# Mutational analysis of a nanobody designed against a putative phage phosphohydrolase

Target, a putative metal-dependent phosphohydrolase from unclassified Caudoviricetes: MTQHYPLFWKWAHRFLSINNGQELYLLYTEPHRFYHNIDHIERLLGLMEEHVTNVDGRVLDILAAAILFHDAAYYINSKHNEELSAAYGAGKLRNQFNSSELNLLERIILATKSHTHSKWDHYLSLPMKAMLDFDLWDIGSDWNTFYQNTVKIRAEFGNVPTEEFARGRRAFFQTLLDSPRIFREFTDREEQARANLVREYDLLASDTFRKDLDTAAFQLRVSPK

Starting binder, a 122-residue nanobody (VHH): QVQLVESGGGLVQAGGSLRLSCAASGSISSFNSIGWYRQAPGKQRELVAVILNDGKTLYADSVEGRSTISSDNAKNTVYLQLSSLKPEDTAVYYCNAAVVYGSGKGLGDDYWGQGTQVTVSS

Predicted starting complex, target first:
């Protein structure tokens, strides 16, 4: 037996039956998921355990549960993934959390729908800020890691035309760059993240970059898993 | 530019049924999704049901088993059938149509109707 994804299983076993944990694992290992997969969940749980310290254990439980479920529904043609993920998580967790805790869990997941300023900014708790920071953590990576994640995301959108993908990704970057802050609680990556976003925003206007990105993403899609 | 008009709301007794309609001014096949949200006084707007452009239907847990969403592309209309209505279903019901910007997380265009009131008496 391998110990693949030890944090995923540690937290899944805390909240979920064996069958429900396996169901969630299968969702995150679907073949169309190149970025929004089990590796993403494992990384976010690792960030939580590293950075969210000296908090009430129940707050940590709610955040861990939100991480486990926040991308459970992932349909590239839907604006409702976060609502669907929140509903799925609340349904699976109804016997583990009271109604107030489920409400907070759902609000944490819904906050990942948009990482820009909204009416929610006035009410952000620590677990909500942490979730938003961790969900964007990788945009603050070194450039090579940032680019490799772009290749993975391009592969997830493999059936979307190049120009449409570039337009959507540039629009998303613009919403982040227009915000006064990208990161809310764990802010050390702010400068690097903004540099990466500006760099790729400009590169996405280039036919050469888009072609190279399409080629890299196609190779990823056709590679054995 | 796109207009969505809800109808079929009203007063109904608990245990009753309603069929809500959302008529679009343009082709509903041009959207990635179309569906229904509701908002009760003092509460957040919440998803009720949605139909995706590949035909998949998705439901909130609160209405699963007692609701059906369907579309009629020829009439550019989406329907929500609600049955076994409860006082908790009292809300303004909004039609939503959405276009997703491919790689833009959460980004796209949303079109909303004006809403139709559903009131469920005990």
């Amino acid at each position: 037996m391998t110990q693949h994804y030890p944090l995923f299983w540690k937290w899944a076993h805390r909240f979920l039956s064996i069958n429900n944990g396996q169901e969630l694992y299968l969702l995150y290992t679907e073949p169309h998921r190149f970025y929004h997969n089990i590796d993403h969940i494992e990384r976010l749980l690792g960030l939580m355990e590293e950075h969210v310290t000296n908090v009430d254990g129940r707050v940590l439980d709610i955040l861990a549960a939100a991480i486990l479920f926040h991308d459970a529904a992932y349909y590239i043609n839907s604006k409702h993934n976060e609502e669907l993920s929140a509903a799925y998580g609340a349904g699976k967790l109804r016997n583990q959390f009271n109604s107030s805790e489920l409400n907070l869990l759902e609000r944490i997941i819904l906050a990942t729908k948009s990482h820009t300023h909204s009416k929610w900014d006035h009410y952000l708790s620590l677990p909500m800020k942490a979730m938003l920071d961790f969900d964007l953590w990788d945009i603050g990576s070194d450039w090579n890691t940032f680019y490799q994640n772009t290749v993975k995301i391009r592969a997830e959108f493999g059936n979307v035309p190049t120009e449409e993908f570039a337009r959507g990704r540039r629009a998303f970057f613009q919403t982040l760059l227009d915000s006064p802050r990208i990161f809310r609680e764990f802010t050390d990556r702010e400068e690097q993240a903004r540099a990466n976003l500006v760099r790729e925003y400009d590169l996405l206007a280039s036919d050469t970059f888009r072609k190279d990105l399409d080629t890299a993403a196609f190779q990823l899609r056709v590679s054995p898993k | 530019q796109v207009q969505l008009v809800e109808s079929g709301g009203g007063l109904v007794q608990a245990g009753g049924s309603l069929r809500l309609s959302c008529a679009a001014s343009g082709s509903i096949s041009s959207f990635n999704s179309i569906g229904w949200y509701r908002q009760a006084p003092g509460k957040q707007r919440e998803l009720v049901a949605v139909i995706l452009n590949d035909g998949k239907t998705l439901y909130a847990d609160s209405v699963e088993g007692r609701s059906t969403i369907s579309s009629d592309n020829a009439k550019n209309t989406v329907y929500l059938q609600l049955s076994s209505l409860k006082p908790e279903d009292t809300a303004v019901y909004y039609c939503n149509a959405a276009v997703v910007y491919g790689s833009g997380k959460g980004l796209g265009d949303d079109y909303w109707g004006q809403g139709t009131q559903v009131t469920v008496s005990s």

The site comprised a target loop spanning Y75 to H80, the adjoining helical residues E83 and L84, and a largely helical region including D135 and F157 to T175. The binder's CDR1, CDR2 and framework gathered around the loop, while CDR3 extended from target K79 to the helical region. Numbering is sequential along each chain, and all mutations are in the binder.

All structures and binding effects were computed, and none was measured. Each candidate was built on, and compared with, the best design so far, termed the incumbent.

## 1. L58P

Binder L58, in CDR2, lay against target Y75 and L84. On its replacement by proline, the predicted outcome for binding was an improvement, and L58P was carried forward.

P58 kept both partners, while binder G106 lost its backbone hydrogen bond to target K79. These contacts did not explain the gain, although proline may have stiffened the backbone in a suitable shape.

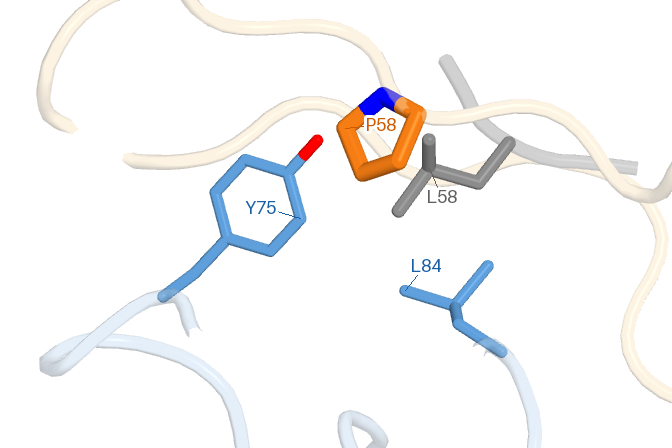
L58P beside target Y75 and L84, with the old side chain gray, the new one orange and target residues blue. Only one of the repeated predictions is pictured each time, with dashes for its possible hydrogen bonds; the text counts only contacts that most of the models share.

## 2. L52M/S103G

Binder L52 contacted target Y75, N77 and S78, while S103 rested on target F165 and R169 and hydrogen-bonded to their backbone. L52M/S103G made predicted binding weaker and was discarded.

M52 preserved its contacts, but G103 only grazed the helix. Binder K105 left target F172 for D71, Y74 and E82, and binder D110 lost its salt bridge to target K79. A loosened CDR3 may have been responsible, though neither mutation was isolated.

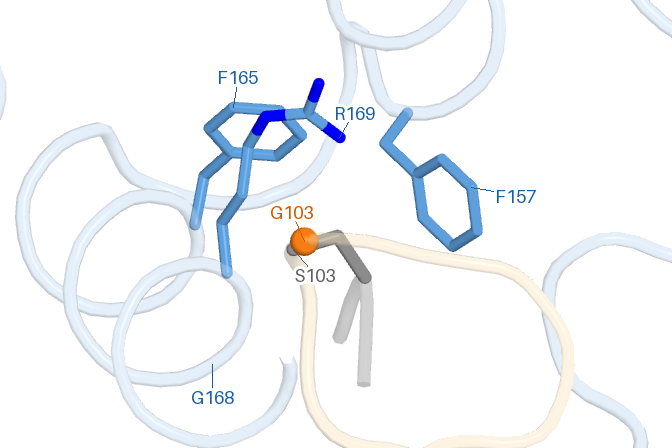
S103G with target F157, F165, G168 and R169.

## 3. V99I/G102H/S103G

Binder V99 scarcely reached target K79, G102 skimmed F157, V160 and E164, and S103 still engaged F165 and R169. In silico, V99I/G102H/S103G raised affinity, and this candidate became the incumbent.

H102 hydrogen-bonded to target N77, E164 and the I76 backbone, and nestled against F157 and V160. Binder L107 gained contact with target T175, whereas I99 and G103 made only glancing contacts. Histidine, being both polar and aromatic, plausibly helped by bridging the loop and the helical region, but the three mutations were assessed together.

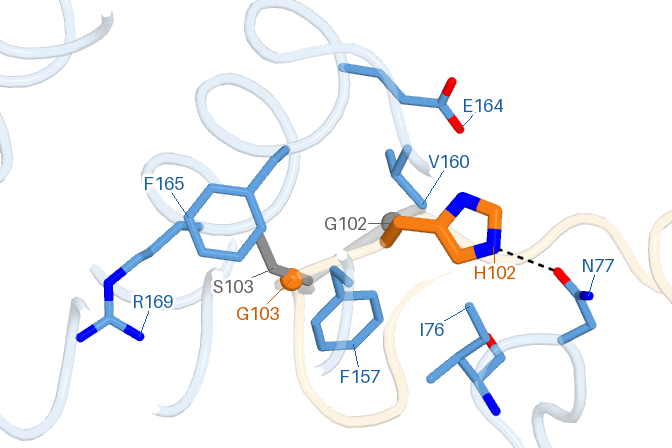
G102H and S103G with target I76, N77, F157, V160, E164, F165 and R169.

## 4. N53S/K105L/D110W

Binder N53 hydrogen-bonded to target N77. K105 lay along target H115 and F172 and formed a salt bridge with D135, while D110 formed one with K79. In our computational screen, N53S/K105L/D110W was predicted to weaken binding greatly, and the incumbent stood.

The pose shifted. S53 had no stable partner, L105 met target I153, and W110 settled among R167, R170, A171, Q174 and Y201. The new hydrophobic contacts apparently could not replace the polar anchors.

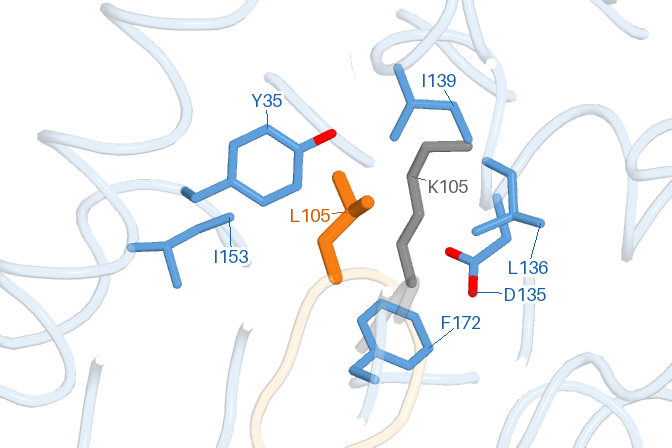
K105L with target Y35, D135, L136, I139, I153 and F172, the old binder being laid onto the new pose.

## 5. N32E/K105H/G108Y

Binder N32 contacted target N77, K105 paired with D135 beside H115 and F172, and G108 brushed K79. The computed effect of N32E/K105H/G108Y was unfavorable for binding, and it was not retained.

Y108 reached target K79 and K113, but H105 kept only F172, and E32 sat near the like-charged target E164. Binder H102 also lost its hydrogen bond to target N77. Repulsion and the missing salt bridge probably outweighed the added packing.

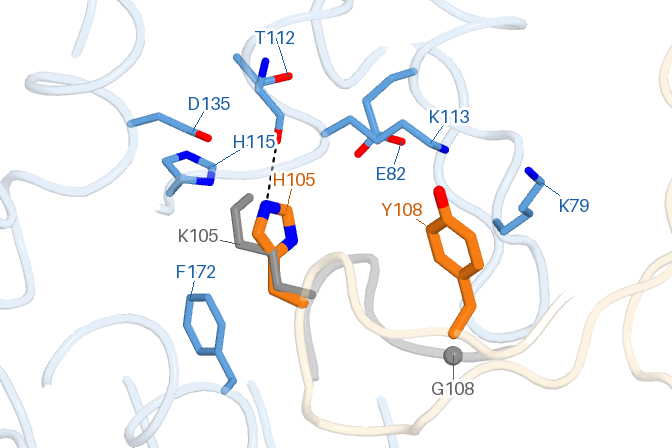
K105H and G108Y with target K79, E82, T112, K113, H115, D135 and F172.

## 6. L52M/H102G/D110E

Binder L52 lay on the target loop, H102 linked that loop to F157, V160 and E164, and D110 paired with K79. Introduced into the binder, L52M/H102G/D110E gave a severely compromised predicted affinity, and the incumbent was kept.

M52 again conserved its contacts, and E110 switched its salt bridge to target K113. G102 lacked the histidine's hydrogen bonds, and binder K105 left target H115 and F172. Removing the histidine was a likely, though not isolated, cause.

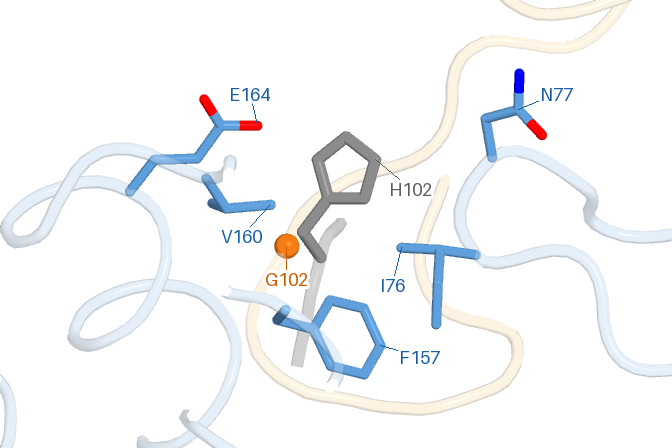
H102G with target I76, N77, F157, V160 and E164.

## 7. L107I

Binder L107 rested on target A171, F172 and T175. When it was changed to isoleucine, the modelled outcome for binding was a steep decline, and the mutation was dropped.

I107 retained A171 and F172 but not T175, and binder K105 traded target H115 for a hydrogen bond to the T112 backbone. Because isoleucine branches closer to the backbone than leucine, this single change suggested that the patch selected for shape as well as hydrophobicity.

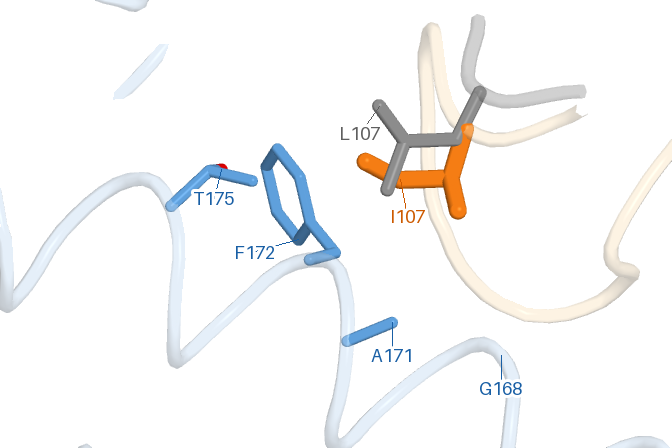
L107I with target G168, A171, F172 and T175.

## 8. L52K/N96L/D110L

Binder L52 contacted target Y75, N77 and S78, N96 hydrogen-bonded to H80, and D110 paired with K79. L52K/N96L/D110L made predicted binding much weaker and was set aside.

The complex could not be modelled reliably, so new contacts were unknown. Plausibly, the target loop was poorly suited to a positive charge near K79 and to leucines in place of its polar partners.

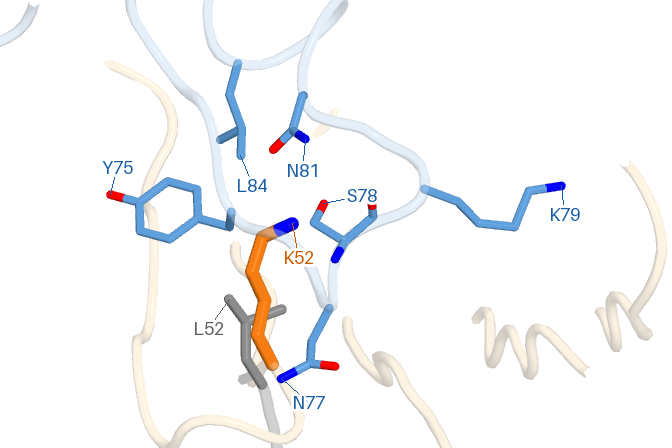
L52K, laid onto the earlier design's pose, with target Y75, N77, S78, K79, N81 and L84.

## 9. S33R/Y59M/Y101W

Binder S33, Y59 and Y101 made only marginal contact with target N77, L84 and G168, respectively. In silico, S33R/Y59M/Y101W lowered affinity sharply, leaving the incumbent in place.

No dependable binding arrangement emerged. A long, positive arginine near target K79 could have caused crowding or repulsion, but the other mutations could not be excluded.

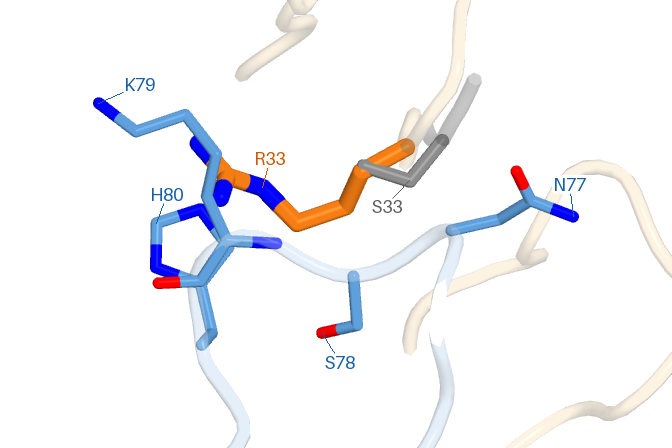
S33R, laid onto the earlier design's pose, with target N77, S78, K79 and H80.

## 10. S33D/Y59K

Binder S33 and Y59 still only grazed target N77 and L84, respectively. Our computational screen predicted that S33D/Y59K would strengthen binding, and both mutations entered the incumbent.

D33 sat against target S78 and hydrogen-bonded to S78, H80 and the K79 backbone. K59 remained peripheral, and binder K56 lost contact with target Y75. A short carboxylate appeared well matched to the loop's hydrogen-bond donors, although S33D was not examined alone.

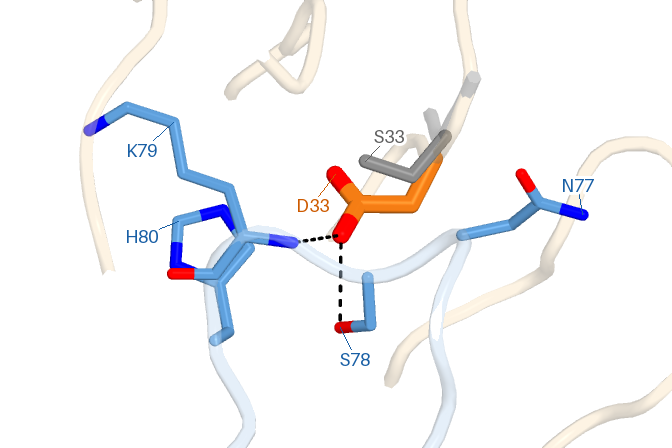
S33D with target N77, S78, K79 and H80.

## 11. D33E/L52F/H102G

Binder D33 bonded to target S78, K79 and H80, L52 contacted Y75 and S78, and H102 spanned the loop and helical region. The predicted effect of D33E/L52F/H102G was strongly unfavorable for binding, and it was rejected.

E33 still hydrogen-bonded to the loop, and F52 kept both partners. G102, however, lost the histidine's bonds, binder K105 left target H115 and F172, and binder L107 left target A171. As in candidate 6, removing the histidine may have unsettled CDR3.

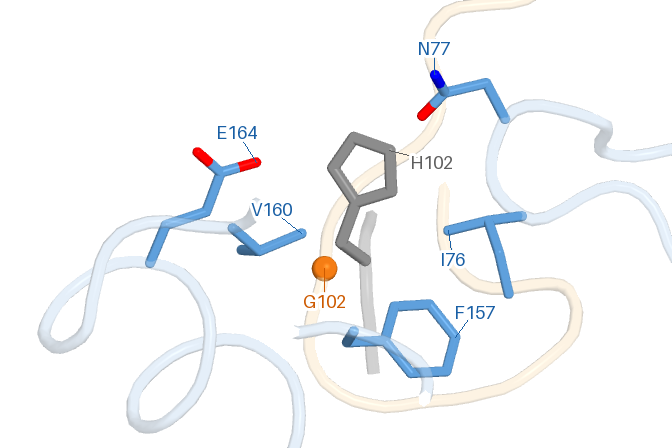
H102G with target I76, N77, F157, V160 and E164.

## 12. Y101Q/G103R

Binder Y101 brushed target G168, while G103 lay lightly over F157, F165, G168, R169 and F172. Introducing Y101Q/G103R greatly compromised computed affinity, and the incumbent was unchanged.

Q101 remained marginal and R103 contacted target F172, but binder H102 lost its hydrogen bonds to target N77 and E164. Arginine may have been too large for a position previously held by serine or glycine, displacing the neighboring histidine.

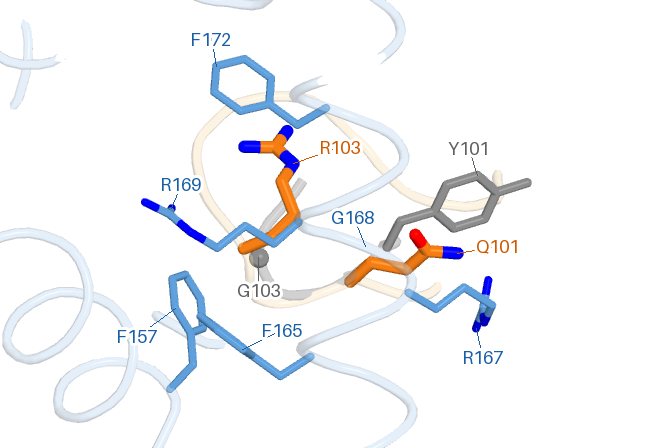
G103R and Y101Q with target F157, F165, R167, G168, R169 and F172.

## 13. L52F/H102G/K105G

Binder L52 contacted target Y75 and S78, H102 bonded to I76, N77 and E164, and K105 engaged H115, D135 and F172. With L52F/H102G/K105G, the predicted outcome for binding was a decline, and the candidate was not adopted.

F52 preserved its contacts, but the glycines only skimmed the target, probably depriving CDR3 of important anchors. The contacts did not explain why this decline was milder than in candidate 11.

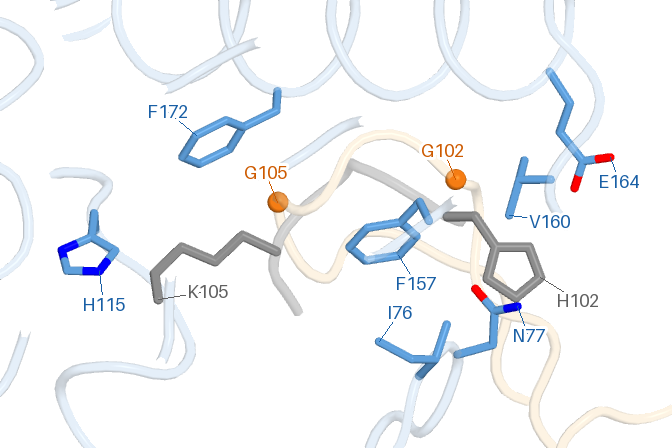
H102G and K105G with target I76, N77, H115, F157, V160, E164 and F172.

## 14. L52G/G104P

Binder L52 rested on target Y75 and S78, and G104 lightly touched G168, R169 and F172. L52G/G104P made predicted binding far weaker and was discarded.

No trustworthy complex was obtained. Glycine would have removed packing against the target loop, and proline may have forbidden a backbone conformation that CDR3 needed.

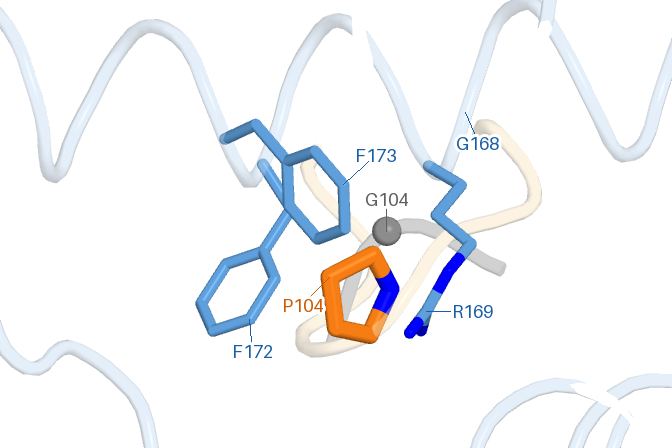
G104P, laid onto the earlier design's pose, with target G168, R169, F172 and F173.

## 15. D33L

Binder D33 hydrogen-bonded to target S78, H80 and the K79 backbone. In silico, D33L lowered affinity substantially, and aspartate was retained.

The binder could not be placed with confidence. Leucine resembles aspartate in shape but has no hydrogen-bonding side chain, so this single mutation suggested that the loop favored a polar partner here.

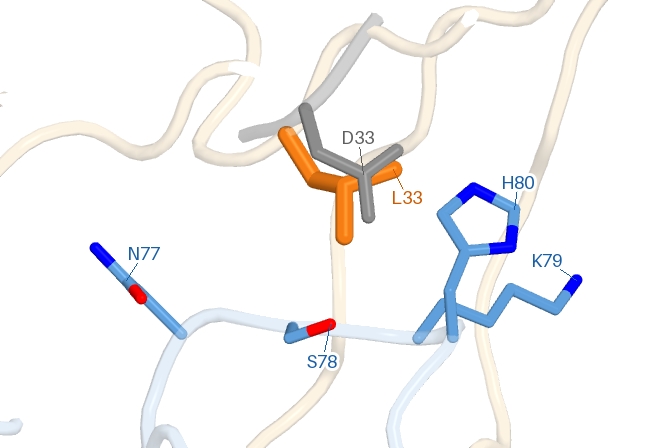
D33L with target N77, S78, K79 and H80.

## Final design and target preferences

The best design was candidate 10, carrying S33D/L58P/Y59K/V99I/G102H/S103G. It was predicted to bind far better than the starting nanobody, with a confidently modelled interface.

Final sequence: QVQLVESGGGLVQAGGSLRLSCAASGSISSFNDIGWYRQAPGKQRELVAVILNDGKTPKADSVEGRSTISSDNAKNTVYLQLSSLKPEDTAVYYCNAAIVYHGGKGLGDDYWGQGTQVTVSS

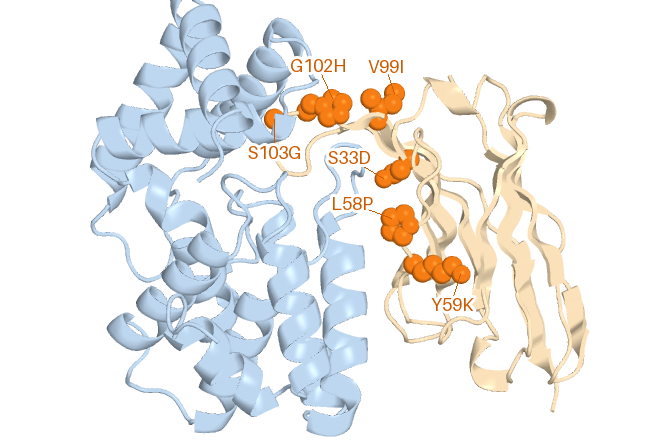
The final complex, with the target pale blue, the binder pale orange and side chains differing from the start as orange spheres.

At the target loop, the predictions favored compact polar partners: aspartate at binder position 33 for S78, K79 and H80, and aspartate at 110 for the charge of K79. Binder Y37 and N96 also hydrogen-bonded to target H80, and D61 paired with target R94. Nonpolar L47, V50, L52 and P58 of the binder covered target Y75 and L84, with proline preferred to leucine at 58.

Across the helical region, the predictions favored histidine at binder position 102 to link target N77 with E164, lysine at 105 to reach D135, and leucine at 107 to fit A171, F172 and T175.

The clearest substitutions to avoid were leucine at binder position 33 and isoleucine at 107, each examined alone. Combined mutations argued less directly against arginine at 33 or 103, proline at 104, an acidic residue at 32 near target E164, and removal of the binder's H102, K105 or D110.